The target is a type II toxin-antitoxin system RelE/ParE family toxin from Sphingomonadales.

Target sequence: MFDARRIDGGNQGNAAARRRLRQVIWSFPARRDLYRIAAEYRELDPTLPLEVLMRIEQAPSALLDYPDIGSPTPRKGIRKWHVRKTPFLLFYASTSVRLEIRRVVHERSDWIGLEP

Starting minibinder sequence: NDLGRSEAELERNIKAVDAGLPFPKLFVDAFRILVERYRAAKAAGTEEGEEAARLLIRLALALFRIMLLFLQP

All structures and binding outcomes described here are computed predictions, and none has been measured.

Given Arg65Met, the model expects weaker binding than for the starting design. Arg65, on the binder's third helix, lies against target Glu57 and forms a salt bridge with it. Methionine is long but uncharged and finds no lasting contact, so the lost charge pair is the likely cost. Arg65 stays.

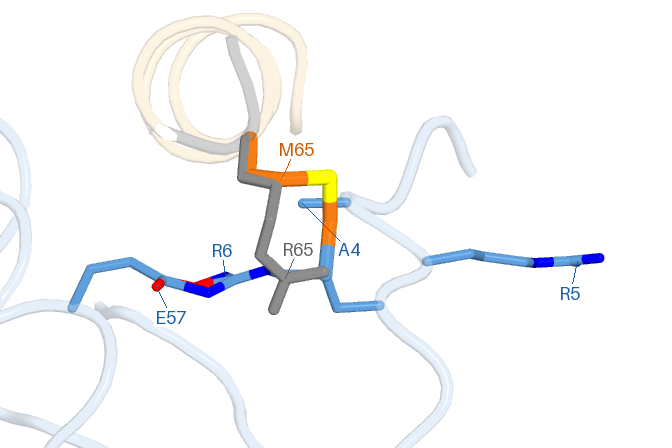
Arg65Met beside target Ala4, Arg5, Arg6 and Glu57, with the old side chain in gray, the new one in orange and target residues in blue. The close-ups each come from a single predicted structure, whose polar contacts are dashed; the text follows the consensus of the predictions, so the two can differ.

Leu26Glu + Ile66Ser + Gln72Tyr is predicted to weaken the interaction greatly. In the starting design, binder Leu26 rests on target Tyr35, Ala38, Ala39 and Arg42, binder Ile66 meets target Leu53 and Glu57, and the backbone of binder Gln72 hydrogen-bonds to target Arg31. The variant cannot be placed reliably on the target. Making two hydrophobic contact residues polar is a plausible cause, though the effects cannot be separated.

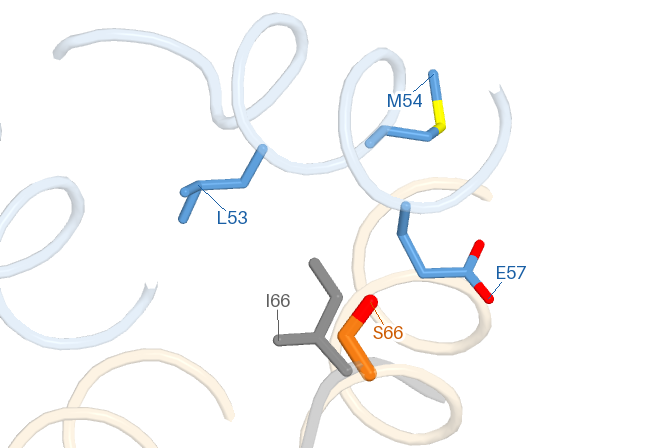
Ile66Ser with target Leu53, Met54 and Glu57, the variant overlaid on the earlier design's pose.

For Leu68Glu, the predicted outcome is essentially no change in affinity. Leu68, on the binder's third helix, only grazes target Phe2, and glutamate makes no persistent contact. The position appears to contribute little, and leucine is retained.

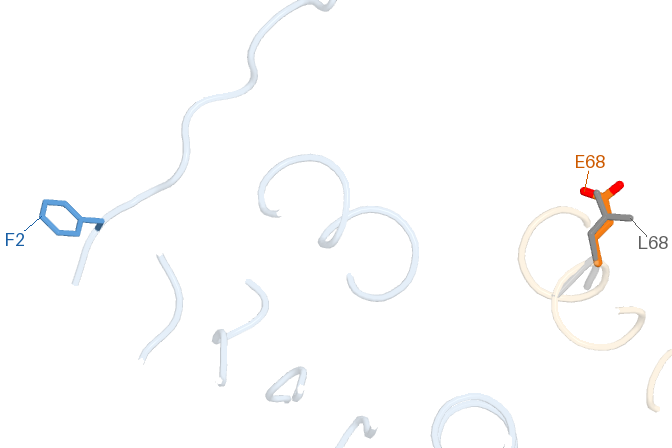
Leu68Glu with target Phe2.

With Leu63Phe set against the starting design, the predicted advantage goes to the starting design. Both side chains reach from the binder's third helix to target Leu50. The ring gains no new partner and may be too bulky or rigid for a space that suits leucine.

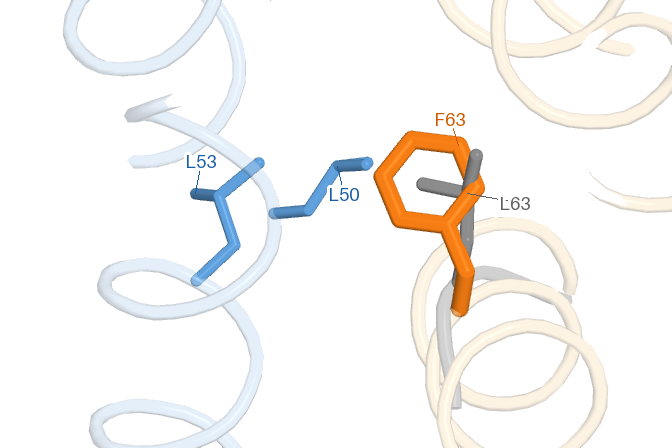
Leu63Phe with target Leu50 and Leu53.

If Leu26Tyr is tested, it is expected to come out behind the starting design. From the binder's second helix, leucine covers target Tyr35, Ala38, Ala39 and Arg42, whereas tyrosine keeps only Tyr35. A branched aliphatic side chain probably settles over the two small alanines better than a long, flat ring.

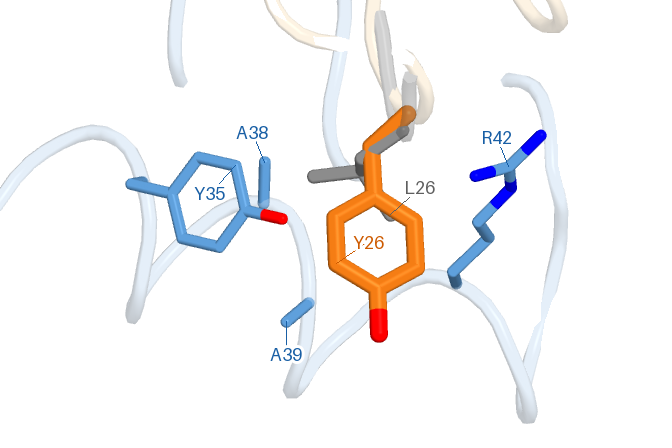
Leu26Tyr with target Tyr35, Ala38, Ala39 and Arg42.

With Phe27Ile + Leu68Met + Leu71Val, the complex is predicted to form far less readily, and no dependable binding arrangement emerges. Of the original binder residues, only Phe27 is well engaged, against target Tyr35 and Ala38; Leu68 is marginal and Leu71 has no regular partner. Loss of the aromatic ring is therefore the main suspect, but no variant isolates it.

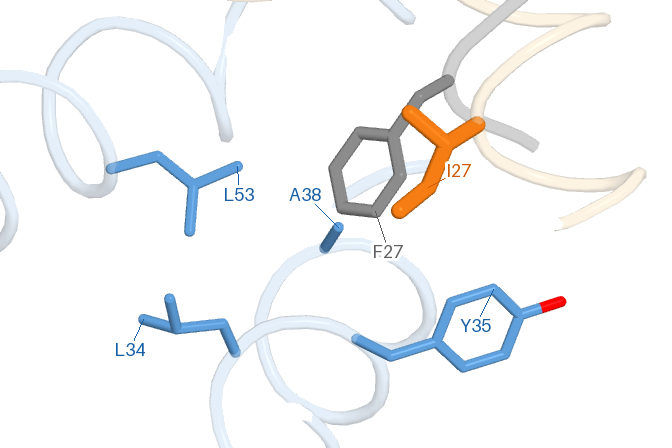
Phe27Ile with target Leu34, Tyr35, Ala38 and Leu53.

Given Leu71Ile, the model expects improved binding, and this variant becomes the best design so far. Neither side chain at this third-helix position holds a contact with the target. Elsewhere, binder Leu26 now reaches target Leu48, and binder Leu59 reaches target Glu51. The benefit seems indirect, perhaps a small change in how the helices sit, since contacts at position 71 do not explain it.

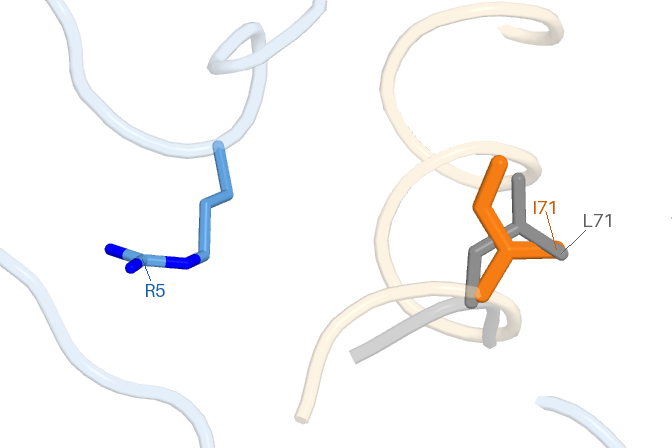
Leu71Ile with target Arg5.

The thing to know about Asp29Leu is that it sharply weakens the predicted interaction. Asp29, on the binder's second helix, only brushes target Arg42, and leucine has no stable partner. The contacts just gained with target Leu48 and Glu51 disappear, as does the packing of binder Arg65 against target Glu57. A negative charge near the arginine may help position the binder even without close contact. Asp29 stays.

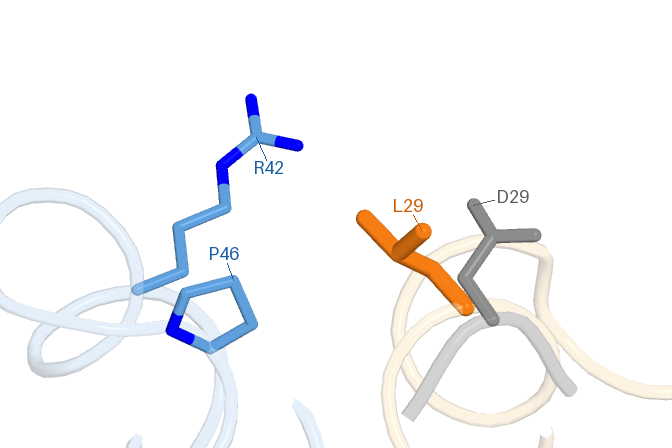
Asp29Leu with target Arg42 and Pro46.

For Leu55Glu, the predicted outcome is about the same affinity. Leu55, on the binder's third helix, lightly touches target Glu51, and glutamate gives up that contact. Binder Phe27 picks up target Leu48 while binder Leu59 lets go of target Glu51, changes that may offset each other. The best design so far is unchanged.

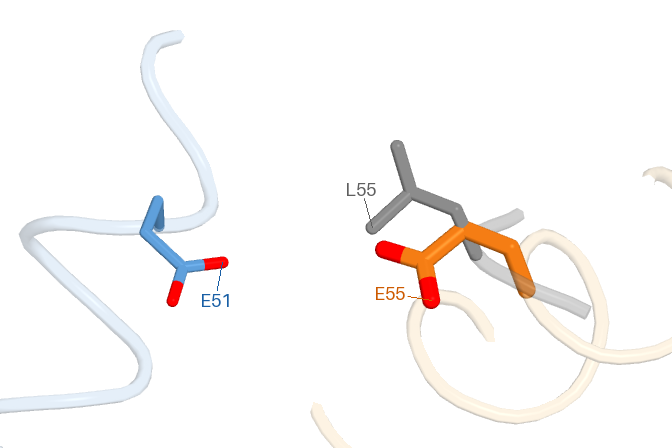
Leu55Glu with target Glu51.

With Ala62Gly set against the best design so far, the predicted advantage goes to the variant, and Gly62 is carried forward with Ile71. Alanine on the binder's third helix presses against target Met54, which glycine scarcely reaches. However, binder Ile66 now meets that methionine, and binder Arg58 forms a salt bridge with target Glu51. Glycine usually costs helix stability, but removing the methyl group here may let neighboring turns fit the target better.

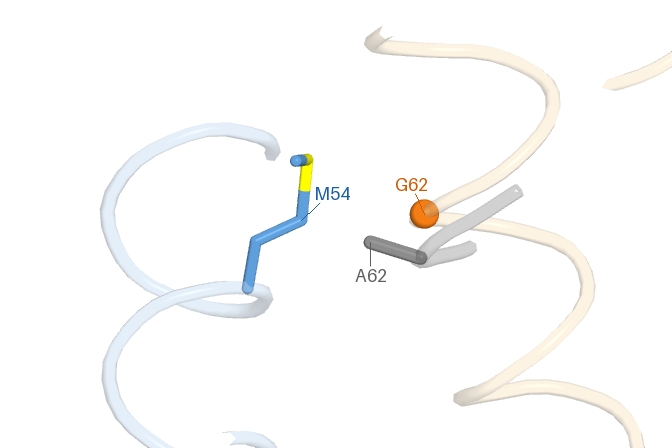
Ala62Gly with target Met54.

If Gly62Leu is tested, it is expected to fall behind the best design so far. Leucine restores direct packing against target Met54, but the salt bridge from binder Arg58 to target Glu51 is lost. Both alanine and leucine touch the methionine and both trail glycine, which suggests that leaving room matters more here than making a contact.

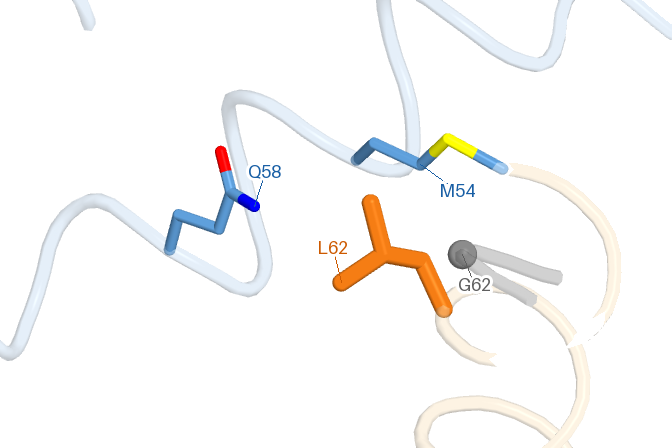
Gly62Leu with target Met54 and Gln58.

With Pro73Trp, the complex is predicted to form less readily. Pro73 ends the binder's C-terminal loop, and its backbone hydrogen-bonds to target Arg31. Tryptophan lies against target Phe28 instead, and the backbone bond from binder Gln72 to target Arg31 also goes. The new aromatic contact apparently does not repay those bonds, which proline's restricted backbone may help to orient. Pro73 stays.

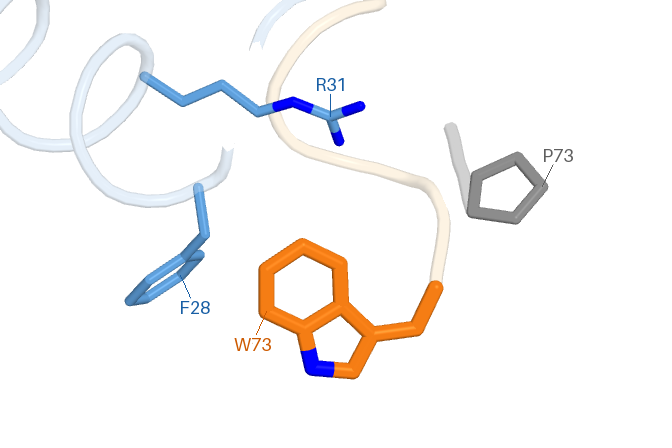
Pro73Trp with target Phe28 and Arg31.

Given Leu34Trp + Phe70Trp + Gln72Tyr, the model expects diminished binding. Binder position 34 still meets target Leu50. Binder Phe70 spans target Arg31, Leu34 and Tyr35, but tryptophan keeps only Arg31, and binder Tyr72 has no lasting partner. The backbone hydrogen bonds from binder positions 69, 72 and 73 to target Arg31 vanish, although 69 and 73 gain packing against it. Binder Arg58 also loses its salt bridge. The larger rings may crowd the interface, but no single substitution can be blamed.

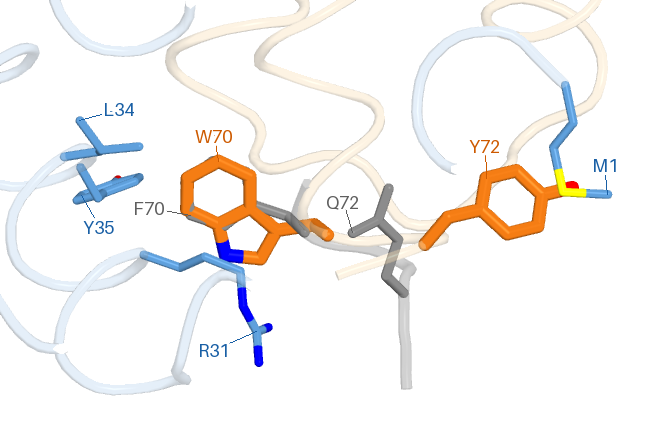
Phe70Trp and Gln72Tyr with target Met1, Arg31, Leu34 and Tyr35.

Leu26Gln is predicted to weaken the interaction. In the best design so far, binder Leu26 lies against target Tyr35, Ala39 and Arg42. Glutamine still touches the first two and hydrogen-bonds to their backbone, while its own backbone bonds to target Arg42. Burying an amide means stripping water from it, and the new bonds probably do not cover that cost. As in the comparison with tyrosine, leucine is kept.

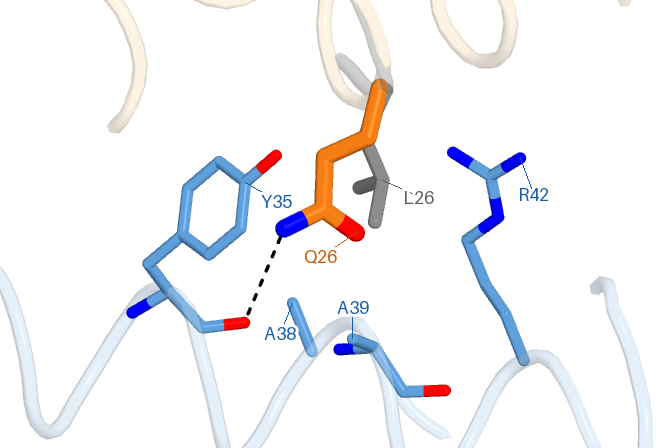
Leu26Gln with target Tyr35, Ala38, Ala39 and Arg42.

For Pro24Val, the predicted outcome is a large loss of affinity. Both residues touch target Tyr35 from the loop before the binder's second helix, so the contacts do not account for the drop. Proline may hold the loop in a useful shape, or its ring may lie against the tyrosine more favorably.

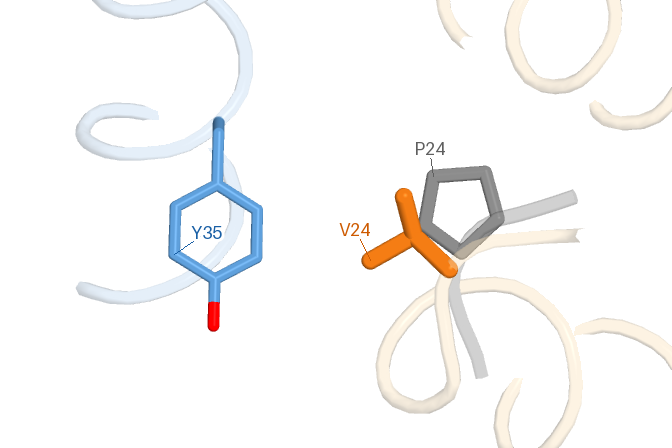
Pro24Val with target Tyr35.

When Leu63Phe is made in the design carrying Gly62 and Ile71, the predicted advantage goes to the best design so far, by a wide margin. Phenylalanine again keeps the contact with target Leu50, but the salt bridge between binder Arg58 and target Glu51 breaks. The penalty is larger than in the starting design, possibly because the fit allowed by Gly62 leaves less room for a ring.

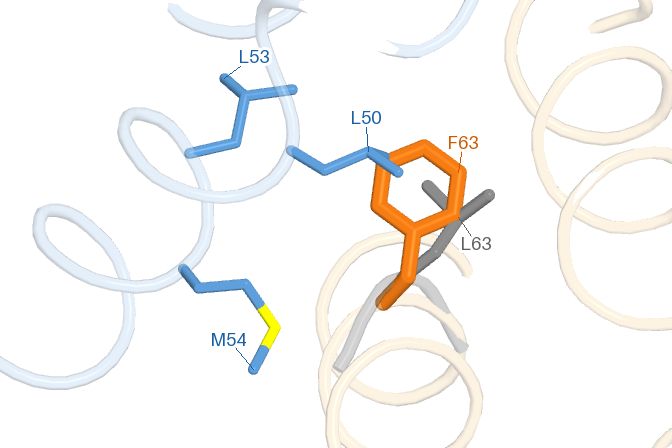
Leu63Phe with target Leu50, Leu53 and Met54.

If Phe27Tyr + Ala30Tyr + Arg65His is tested, it is expected to trail the best design so far. Binder Tyr27 keeps target Tyr35 and Ala38, adds target Leu53 and hydrogen-bonds to the backbone of target Leu34. Binder Tyr30 reaches target Pro46 and Pro49, where alanine had no regular partner. Binder Ile33 and Leu34 also meet target Pro46, and binder Arg37 pairs with target Asp45. Binder His65 still touches target Glu57, but a hydrogen bond replaces the salt bridge. That loss may outweigh the additions, in line with Arg65Met, though this variant cannot establish it.

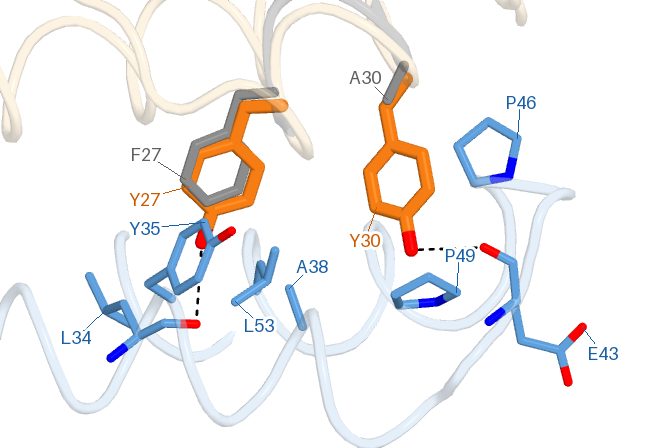
Phe27Tyr and Ala30Tyr with target Leu34, Tyr35, Ala38, Glu43, Pro46, Pro49 and Leu53.

With Glu47Pro + Leu55Glu + Leu69Ile, the complex is predicted to form more readily, and all three substitutions are kept. Binder Leu69 touches target Trp26 and bonds through its backbone to target Arg31; isoleucine instead packs against both and against target Glu57. Binder Gln72 gains a contact with target Ile25 and a hydrogen bond to the backbone of target Trp26, while binder Phe27 trades target Tyr35 for Leu48. Binder position 47 has no stable contact in either form. Binder Glu55 sits near the like charge of target Glu51, and was neutral alone in an earlier design. Ile69 is thus a plausible source of the gain, but it is not tested separately.

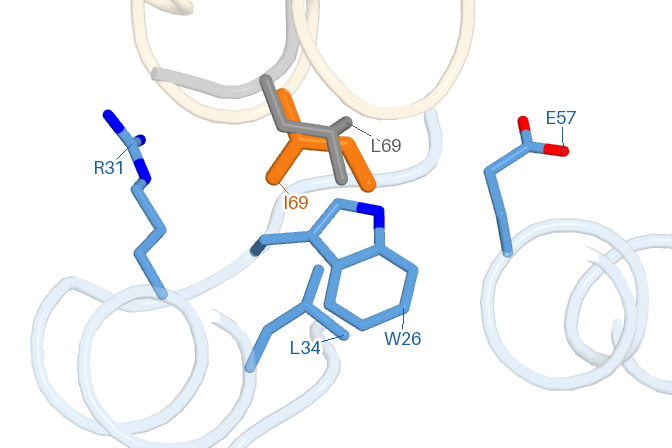
Leu69Ile with target Trp26, Arg31, Leu34 and Glu57.

The best design overall carries Glu47Pro + Leu55Glu + Ala62Gly + Leu69Ile + Leu71Ile. It is predicted to bind far better than the starting design, and its interface is modelled with confidence.

Final sequence: NDLGRSEAELERNIKAVDAGLPFPKLFVDAFRILVERYRAAKAAGTPEGEEAARELIRLALGLFRIMLIFIQP

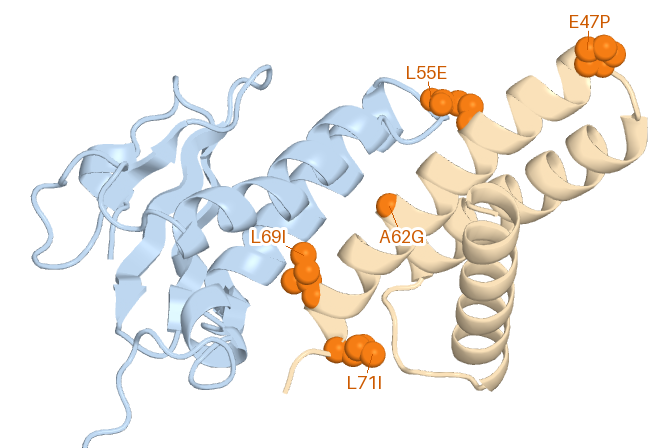
The whole final complex, with the target in pale blue, the binder in pale orange and side chains that differ from the start as orange spheres.

The predictions favor a binder that covers the target's helical surface with closely fitted hydrophobic side chains. Binder Pro24, Leu26 and Phe27 serve the patch formed by target Tyr35, Ala38, Ala39, Arg42 and Leu48. Binder Leu59, Leu63 and Ile66 cover target Leu50, Leu53 and Met54, with glycine at binder position 62 leaving room. Binder Ile69 and Phe70 extend the interface over target Trp26, Arg31 and Leu34, and isoleucine is preferred to leucine at binder position 71 despite having no direct partner.

Around this core, the predictions favor binder Arg65 opposite target Glu57, binder Arg58 opposite target Glu51 and binder Asp29 near target Arg42. They also favor a binder tail of Gln72 and Pro73, in which the glutamine hydrogen-bonds to target Arg31 and to the backbone of target Val24 and Trp26. The changes to avoid in the binder are added bulk at 62 or 63, a polar or aromatic residue at 26, loss of the prolines at 24 and 73, and removal of the charge at 29 or 65. Every variant that introduces a larger aromatic side chain is predicted to bind less well, even when it gains contacts.